Designing an antibody against a 10 kDa chaperonin

The target is the 10 kDa chaperonin from Eutetramitia, a member of a family that helps other proteins fold. The binding site spans several strands, nearby loops and the N-terminal tail, mixing charged and hydrophobic side chains.

Target sequence: MSSRLRKLVPLFDRVLIKRVKVPEATQIQGIYVPESAKTKQNPEGEVVAVGDKVSLKVGDKVLLPEYEGGKVKFDGEQFDMYREDEILCKISEQ

Starting antibody Fv: VH: QVQLVQSGAEVKKPGSSVKVSCKASGYTFTDYYMHWVRQAPGQGLEWMGWINPEDGDTQYNEKFKGRVTITADKSTSTAYMELSSLRSEDTAVYYCARELYGVYYWGQGTTVTVSS VL: DIQMTQSPSSLSASVGDRVTITCKASQNIDKDLAWYQQKPGKAPKSLISSAKNLASGVPSRFSGSGSGTDFTLTISSLQPEDFATYFCQQDYSEPGTFGQGTKVEIK

A model of the two together, with the target as the first chain:
Amino acid sequence: MSSRLRKLVPLFDRVLIKRVKVPEATQIQGIYVPESAKTKQNPEGEVVAVGDKVSLKVGDKVLLPEYEGGKVKFDGEQFDMYREDEILCKISEQ
Amino acid sequence: QVQLVQSGAEVKKPGSSVKVSCKASGYTFTDYYMHWVRQAPGQGLEWMGWINPEDGDTQYNEKFKGRVTITADKSTSTAYMELSSLRSEDTAVYYCARELYGVYYWGQGTTVTVSS
Amino acid sequence: DIQMTQSPSSLSASVGDRVTITCKASQNIDKDLAWYQQKPGKAPKSLISSAKNLASGVPSRFSGSGSGTDFTLTISSLQPEDFATYFCQQDYSEPGTFGQGTKVEIK
Repeated sequence: MSSRLRKLVPLFDRVLIKRVKVPEATQIQGIYVPESAKTKQNPEGEVVAVGDKVSLKVGDKVLLPEYEGGKVKFDGEQFDMYREDEILCKISEQ
Repeated sequence: QVQLVQSGAEVKKPGSSVKVSCKASGYTFTDYYMHWVRQAPGQGLEWMGWINPEDGDTQYNEKFKGRVTITADKSTSTAYMELSSLRSEDTAVYYCARELYGVYYWGQGTTVTVSS
Repeated sequence: DIQMTQSPSSLSASVGDRVTITCKASQNIDKDLAWYQQKPGKAPKSLISSAKNLASGVPSRFSGSGSGTDFTLTISSLQPEDFATYFCQQDYSEPGTFGQGTKVEIK
């Protein structure tokens, strides 16, 4: 059984994403050093659901643009919503 | 890379308990439900229950009510399934499986053999 | 509980064959149907979710269809690596029940 009572089903070319969380910033001498200041790397995510015009597959790991997608809060959960053409790359594993 | 690594095989006597661990990596542990599913030799798959690691909420298959306990440790990204009062018919491979929106990623399985 | 019945329970096929496996639910489960592939000694692997949505890394020769009570998994051109047991699972209500499996064997 699905653990959830309701699901989001993206429309058209929308892709529902769970972002991979970036490690918390390290504090040095009482001053936070944000993780973004240590590395310049685009966020990654996992595709959770896809619209009917999307070629990406559920479970694909993807590289996202530096900007955040549409924030989605639904039934106590957080997702990001992108149009497929905003997603930069699939990440393949070897 | 998503990985679910389960504890090793166990041989148990009837009446005892077994606790199987499932260590998750490569994803945010609290964003996905964790299910436990078993498969007796030559048989199909049987759902045992799930846990939401975020808040510890659980649901169990009525068949196992009172004998199964599923827990999660957020600090180690590890889920556990404990089955008590073991019988020979509990001999099976036990799987953990990460789930979101009906899509599952499975651990390698843990063989539990119950014999005298 | 919702009963899931697969047919056939086993079949023999040759490489290149079109293979069709069906799964019938004892009540309406909308599109909440998943398909899994399992090879001997290995964990199941997700193939399809929500009746028709291919999982990441699954070849396009796999397709799913159906809604309500009748569902179909199709392999358009069977490959050597596709000889395995296939399970359906309803994801509509607890307990999430599985079909008994369909073993696809080499002819």

H: and L: mark the binder's heavy and light chains, and residues without a prefix belong to the target. Numbering runs sequentially along each chain rather than by an antibody scheme. Every complex here is modeled, and every binding outcome is a prediction, not a measurement. Each design is compared with the parent, the best design so far, and its mutations carry forward only where stated.

1. Problem: Does H:p.Tyr32Trp/H:p.Tyr101Arg improve or worsen binding? Solution: It worsens predicted binding. H:Tyr101 nestles against Lys7, Leu8, Leu16, Val48 and Phe79 and hydrogen-bonds to the Leu8 backbone. Arginine keeps only Phe79, adding a salt bridge to Glu77. H:Trp32 reaches Lys18 and Val48 but gives up tyrosine's hydrogen bond to Glu46, and the pose shifts. The new contacts apparently cannot replace the old, though either mutation could be responsible.

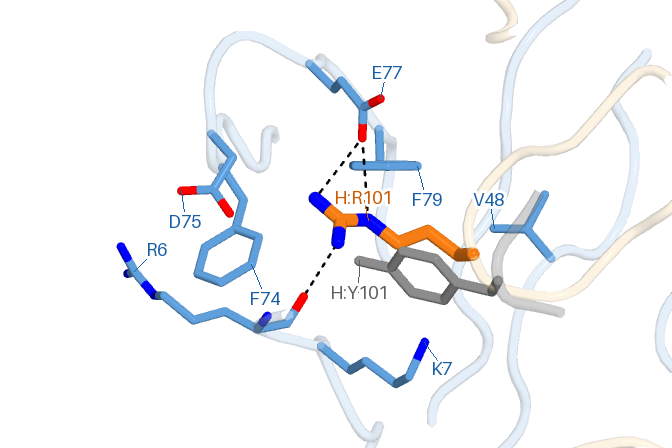
H:p.Tyr101Arg near Lys7, Glu77 and Phe79, with the old side chain gray, the new one orange and target residues blue. These views use one predicted model apiece and draw its polar contacts as dashes; the text follows the consensus of the predictions, so the two can differ.

2. Problem: After H:p.Arg98Tyr, does the antibody bind more or less avidly? Solution: Far less avidly, the prediction says. H:Arg98 forms a salt bridge with Glu46, which neutral tyrosine cannot do. Losing that pairing is a plausible cause, but the mutant cannot be placed reliably on the target.

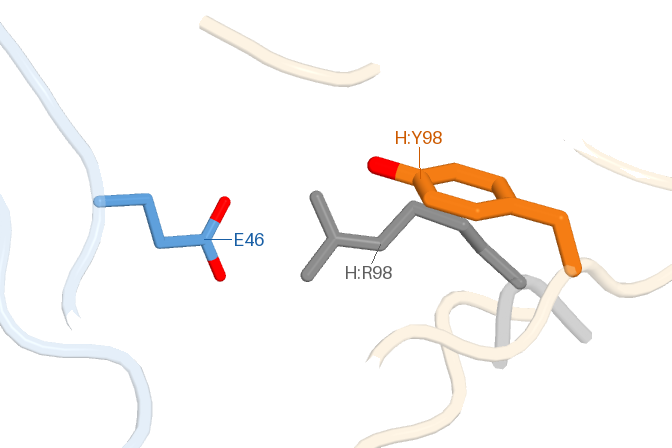
H:p.Arg98Tyr beside Glu46.

3. Problem: Does H:p.Asp31Glu/H:p.Tyr32Phe strengthen binding? Solution: No, predicted binding stays about the same. The longer H:Glu31 still touches Lys18 and adds a salt bridge to Lys21. H:Phe32, lacking the hydroxyl that bonds to Glu46, leans on Lys18 instead, while H:Tyr101 loses Leu16, Val48 and Phe79. Gains and losses may cancel.

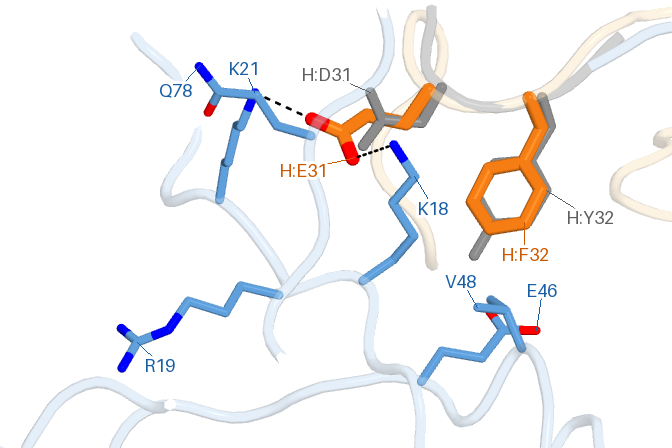
H:p.Asp31Glu/H:p.Tyr32Phe with Lys18, Lys21 and Glu46.

4. Problem: Should we expect H:p.Tyr32Arg/H:p.Tyr101Gln to leave binding intact, or change it? Solution: Expect a change for the worse. No dependable pose emerges. Removing the rings that lie against Glu46 and the hydrophobic patch around Val48 probably costs fit, but their separate effects are unknown.

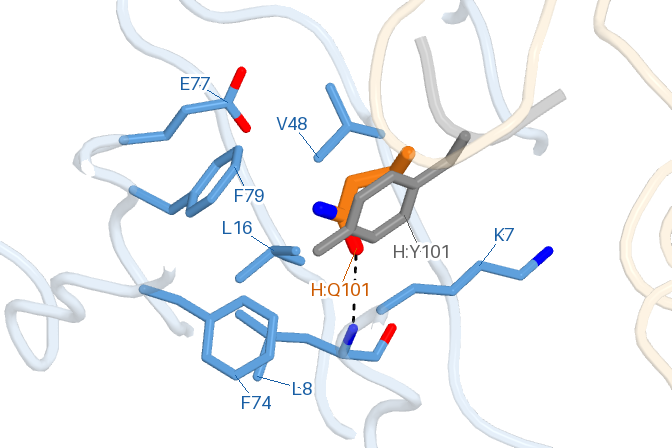
H:p.Tyr101Gln among Leu8, Leu16, Val48 and Phe79.

5. Problem: What does H:p.Leu100Met/H:p.Tyr101His do to complex formation? Solution: It is predicted to be disfavored. H:Met100 keeps Val48 and trades Lys18 for Glu46. H:His101 retains Lys7, Val48 and Phe79 but loses Leu16 and Leu8, including the backbone hydrogen bond. Its smaller ring may lack tyrosine's reach, although methionine could also contribute.

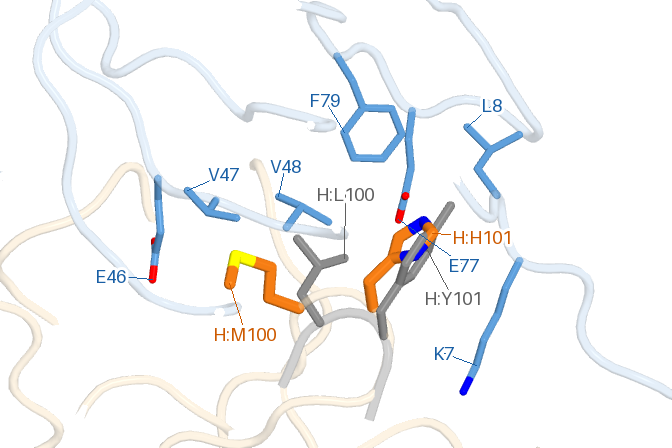
H:p.Leu100Met/H:p.Tyr101His with Leu8, Glu46, Val48 and Phe79.

6. Problem: Does H:p.Tyr33Trp/H:p.Tyr104Thr disrupt association with the target? Solution: No, predicted association is promoted, and this becomes the parent. H:Trp33 rests against Arg4, whereas tyrosine meets Ser3. H:Thr104 grazes Glu46 and Val58, replacing a tyrosine with no stable target contact. A broad ring can suit arginine, and a smaller residue might let the binder's loop settle, but neither effect is isolated.

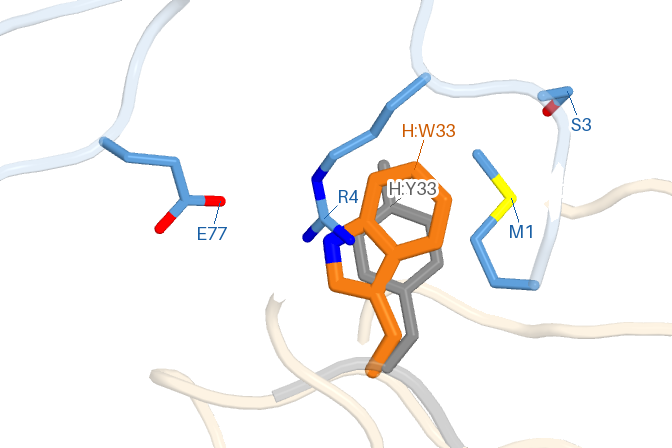
H:p.Tyr33Trp near Ser3 and Arg4.

7. Problem: Does L:p.Asp91Asn/L:p.Pro95Arg improve or worsen binding? Solution: Neither; the prediction looks neutral. In this parent L:Asp91 sits against Ser2, while the similarly sized asparagine just brushes Lys7. Neither L:Pro95 nor L:Arg95 engages the target steadily, so little seems to be at stake.

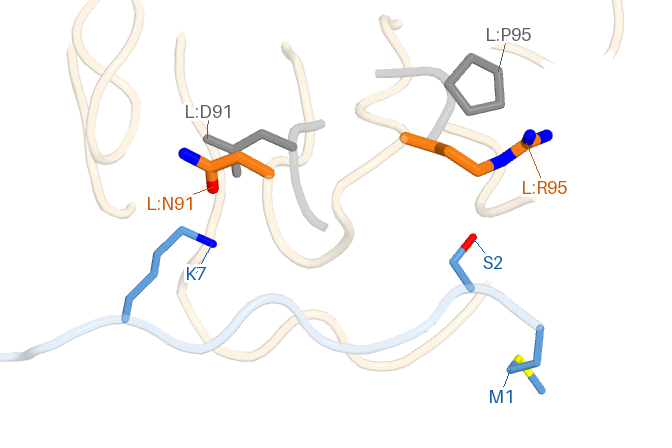
L:p.Asp91Asn/L:p.Pro95Arg with Met1, Ser2 and Lys7.

8. Problem: After H:p.Trp33Tyr/L:p.Tyr92Asn, does the antibody bind more or less avidly? Solution: More avidly, as modeled, making this the new parent. The restored H:Tyr33 returns to Ser3, and L:Asn92 gives up a faint touch on Ser2. H:Glu99 gains hydrogen bonds to Ser3's side chain and backbone, perhaps outweighing a lost salt bridge between L:Asp32 and Lys7. H:Thr104 stays, and the tryptophan appears dispensable here.

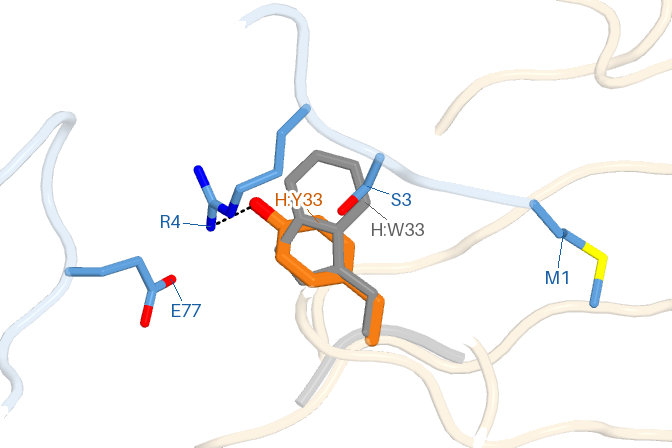
H:p.Trp33Tyr near Ser3 and Arg4.

9. Problem: Does H:p.Tyr101Asn/L:p.Asp32Tyr strengthen binding? Solution: No, predicted binding gets far weaker. The mutant's placement is uncertain. In the parent, L:Asp32 only skims Lys7, whereas H:Tyr101 spans the hydrophobic patch and also reaches Arg4. Swapping that ring for a short amide is the likelier cause.

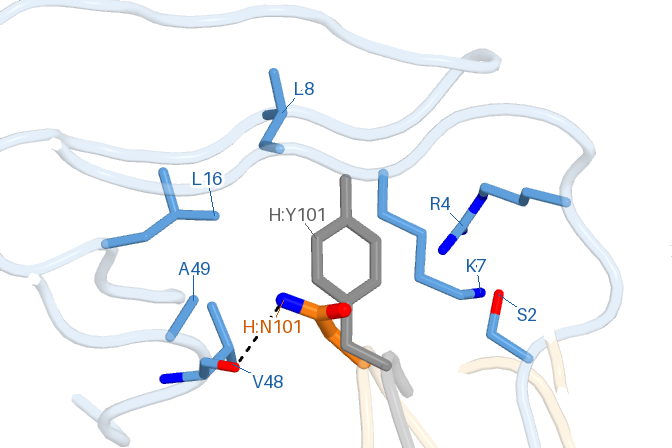
H:p.Tyr101Asn with Arg4, Lys7, Leu8 and Val48.

10. Problem: Should we expect H:p.Tyr101Thr/L:p.Asn92Gly to leave binding intact? Solution: No, expect a large change for the worse. Again the modeled complex is too uncertain to read. L:Asn92 has no lasting target contact, so suspicion falls on threonine, probably too short to cover tyrosine's patch.

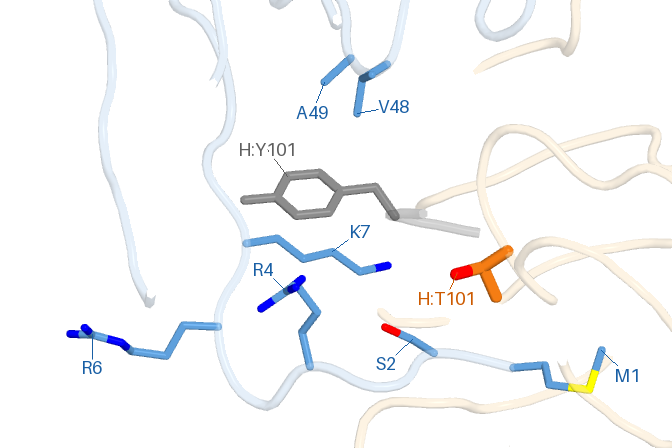
H:p.Tyr101Thr laid onto the parent's pose, near Arg4, Lys7 and Val48.

11. Problem: How does L:p.Asp91Leu affect complex formation? Solution: It is predicted to be disfavored. L:Asp91 now touches Met1 and Ser2 and forms a salt bridge with Lys7; leucine keeps only Met1. L:Asp32 picks up Lys7, but H:Glu99 loses its hydrogen bonds to Ser3. Since asparagine is tolerated in design 7's different background, polarity may matter here as well as charge.

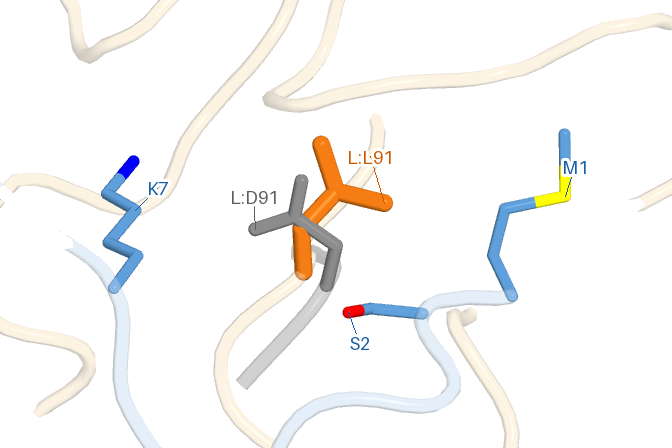
L:p.Asp91Leu with Met1, Ser2 and Lys7.

12. Problem: Does L:p.Lys31Gly disrupt association? Solution: No, computed association is essentially unaffected. Neither residue makes a persistent target contact, which probably explains why the long, charged side chain can go.

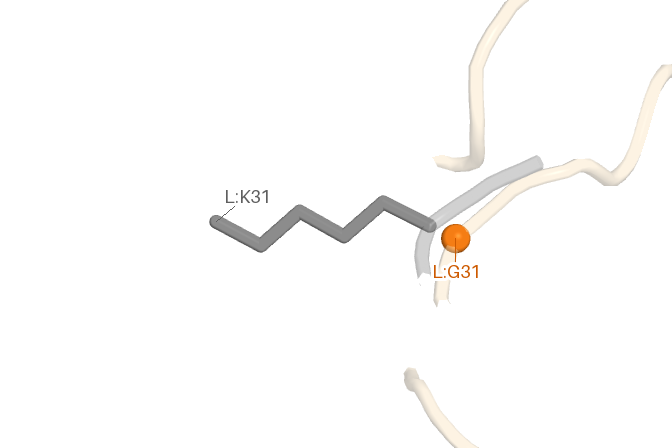
L:p.Lys31Gly, with no target residue close enough to draw.

13. Problem: Does H:p.Arg98Lys/L:p.Ser49Phe improve or worsen binding? Solution: It greatly worsens predicted binding. With no trustworthy pose, explanations are tentative. Lysine keeps the positive charge but may miss arginine's geometry against Glu46. Alternatively, phenylalanine may crowd the framework position where little L:Ser49 just reaches Val58.

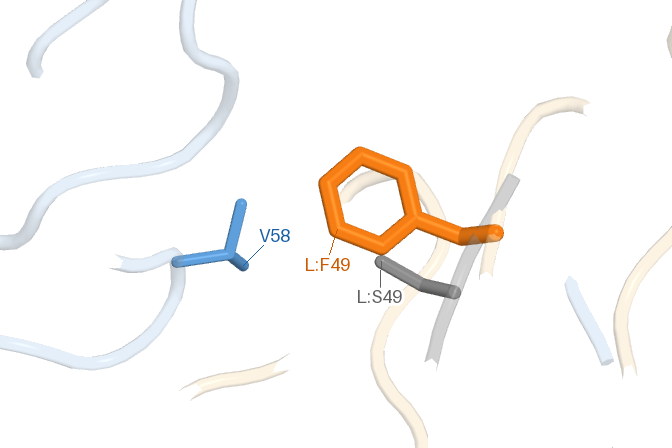
L:p.Ser49Phe beside Val58.

14. Problem: After H:p.Ala97Leu/L:p.Leu54Ala, is binding more or less avid? Solution: Less avid, by prediction. H:Leu97 firms up a marginal contact with Met1, but L:Ala54 only grazes Lys57 and Val58, where leucine lies against Lys57. H:Glu99 also loses Ser2 and its bond to the Ser3 backbone. Reduced packing, a disturbed target tail or both could be responsible.

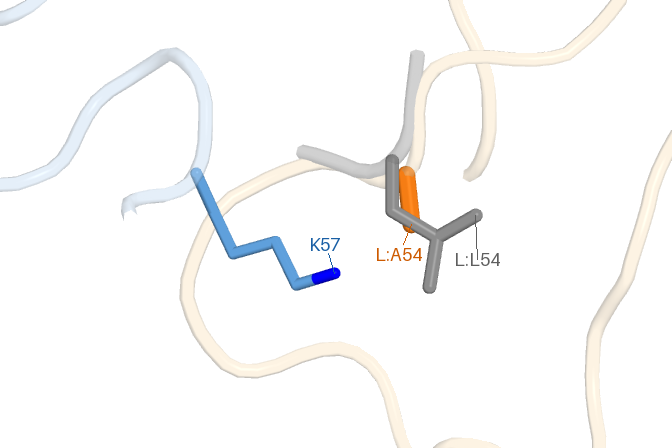
L:p.Leu54Ala beside Lys57.

15. Problem: Does H:p.Thr28Leu strengthen binding? Solution: No, modeled binding stays about the same. Leucine makes fuller contact with Lys21 than threonine does, but H:Asp31 loses its packing against that same lysine. One contact seems simply to replace another.

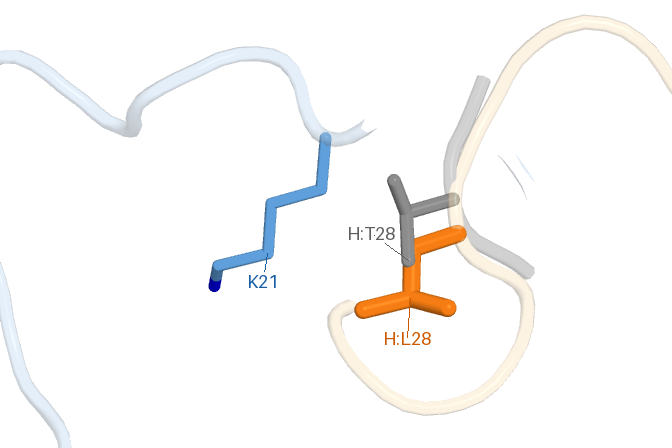
H:p.Thr28Leu beside Lys21.

16. Problem: Should we expect H:p.Gly102Phe to leave binding intact, or change it? Solution: Expect a change for the better, and the mutation is kept. Glycine scarcely meets Met1, whereas phenylalanine lays its ring against Val58. H:Glu99 shifts its packing from Met1 to Ser3. This mutation alone earns the gain, probably by covering hydrophobic surface.

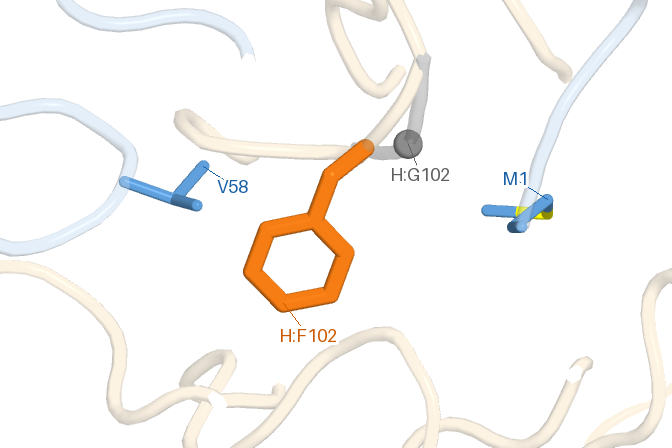
H:p.Gly102Phe with Met1 and Val58.

Design 16 is the best overall, predicted to bind far better than the start, with a confidently modeled interface. It carries H:p.Gly102Phe/H:p.Tyr104Thr/L:p.Tyr92Asn.

Final sequence: VH: QVQLVQSGAEVKKPGSSVKVSCKASGYTFTDYYMHWVRQAPGQGLEWMGWINPEDGDTQYNEKFKGRVTITADKSTSTAYMELSSLRSEDTAVYYCARELYFVTYWGQGTTVTVSS VL: DIQMTQSPSSLSASVGDRVTITCKASQNIDKDLAWYQQKPGKAPKSLISSAKNLASGVPSRFSGSGSGTDFTLTISSLQPEDFATYFCQQDNSEPGTFGQGTKVEIK

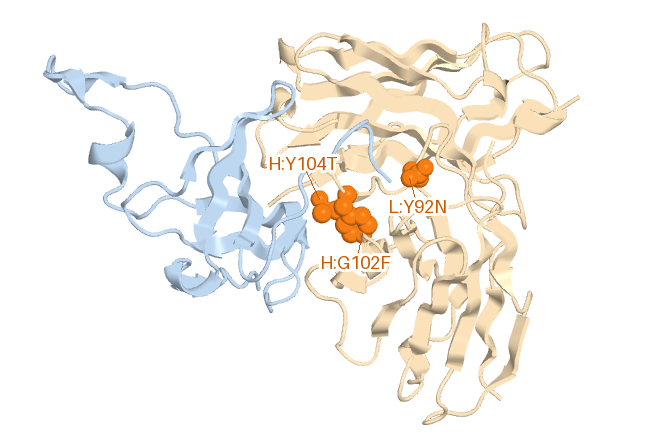
The final complex, with the target pale blue, the binder pale orange and side chains that differ from the start as orange spheres.

What does this target want from a binder? The predictions favor an interface centered on the third heavy-chain binding loop. H:Arg98 supplies a positive charge for Glu46, while acidic H:Glu99 holds Ser3 and Arg4. H:Leu100 and H:Tyr101 cover the hydrophobic patch around Val48 and Phe79, with tyrosine also bonding to the Leu8 backbone, and H:Phe102 adds a ring against Val58.

Around that core, they favor polar L:Asp91 near Lys7 and, less certainly, hydrophobic L:Leu54 against Lys57. In the final model, L:Ser56 hydrogen-bonds to Val58 and Asp60, and the target's Met1 tucks between the antibody chains. The smaller H:Thr104 and L:Asn92 accompany gains, though neither is tested alone.

The predictions argue against replacing H:Arg98, putting leucine in place of L:Asp91 or giving up H:Tyr101. Every design lacking that tyrosine fares worse, although each also carries another mutation. Extra contact with Lys21 brings no clear predicted benefit.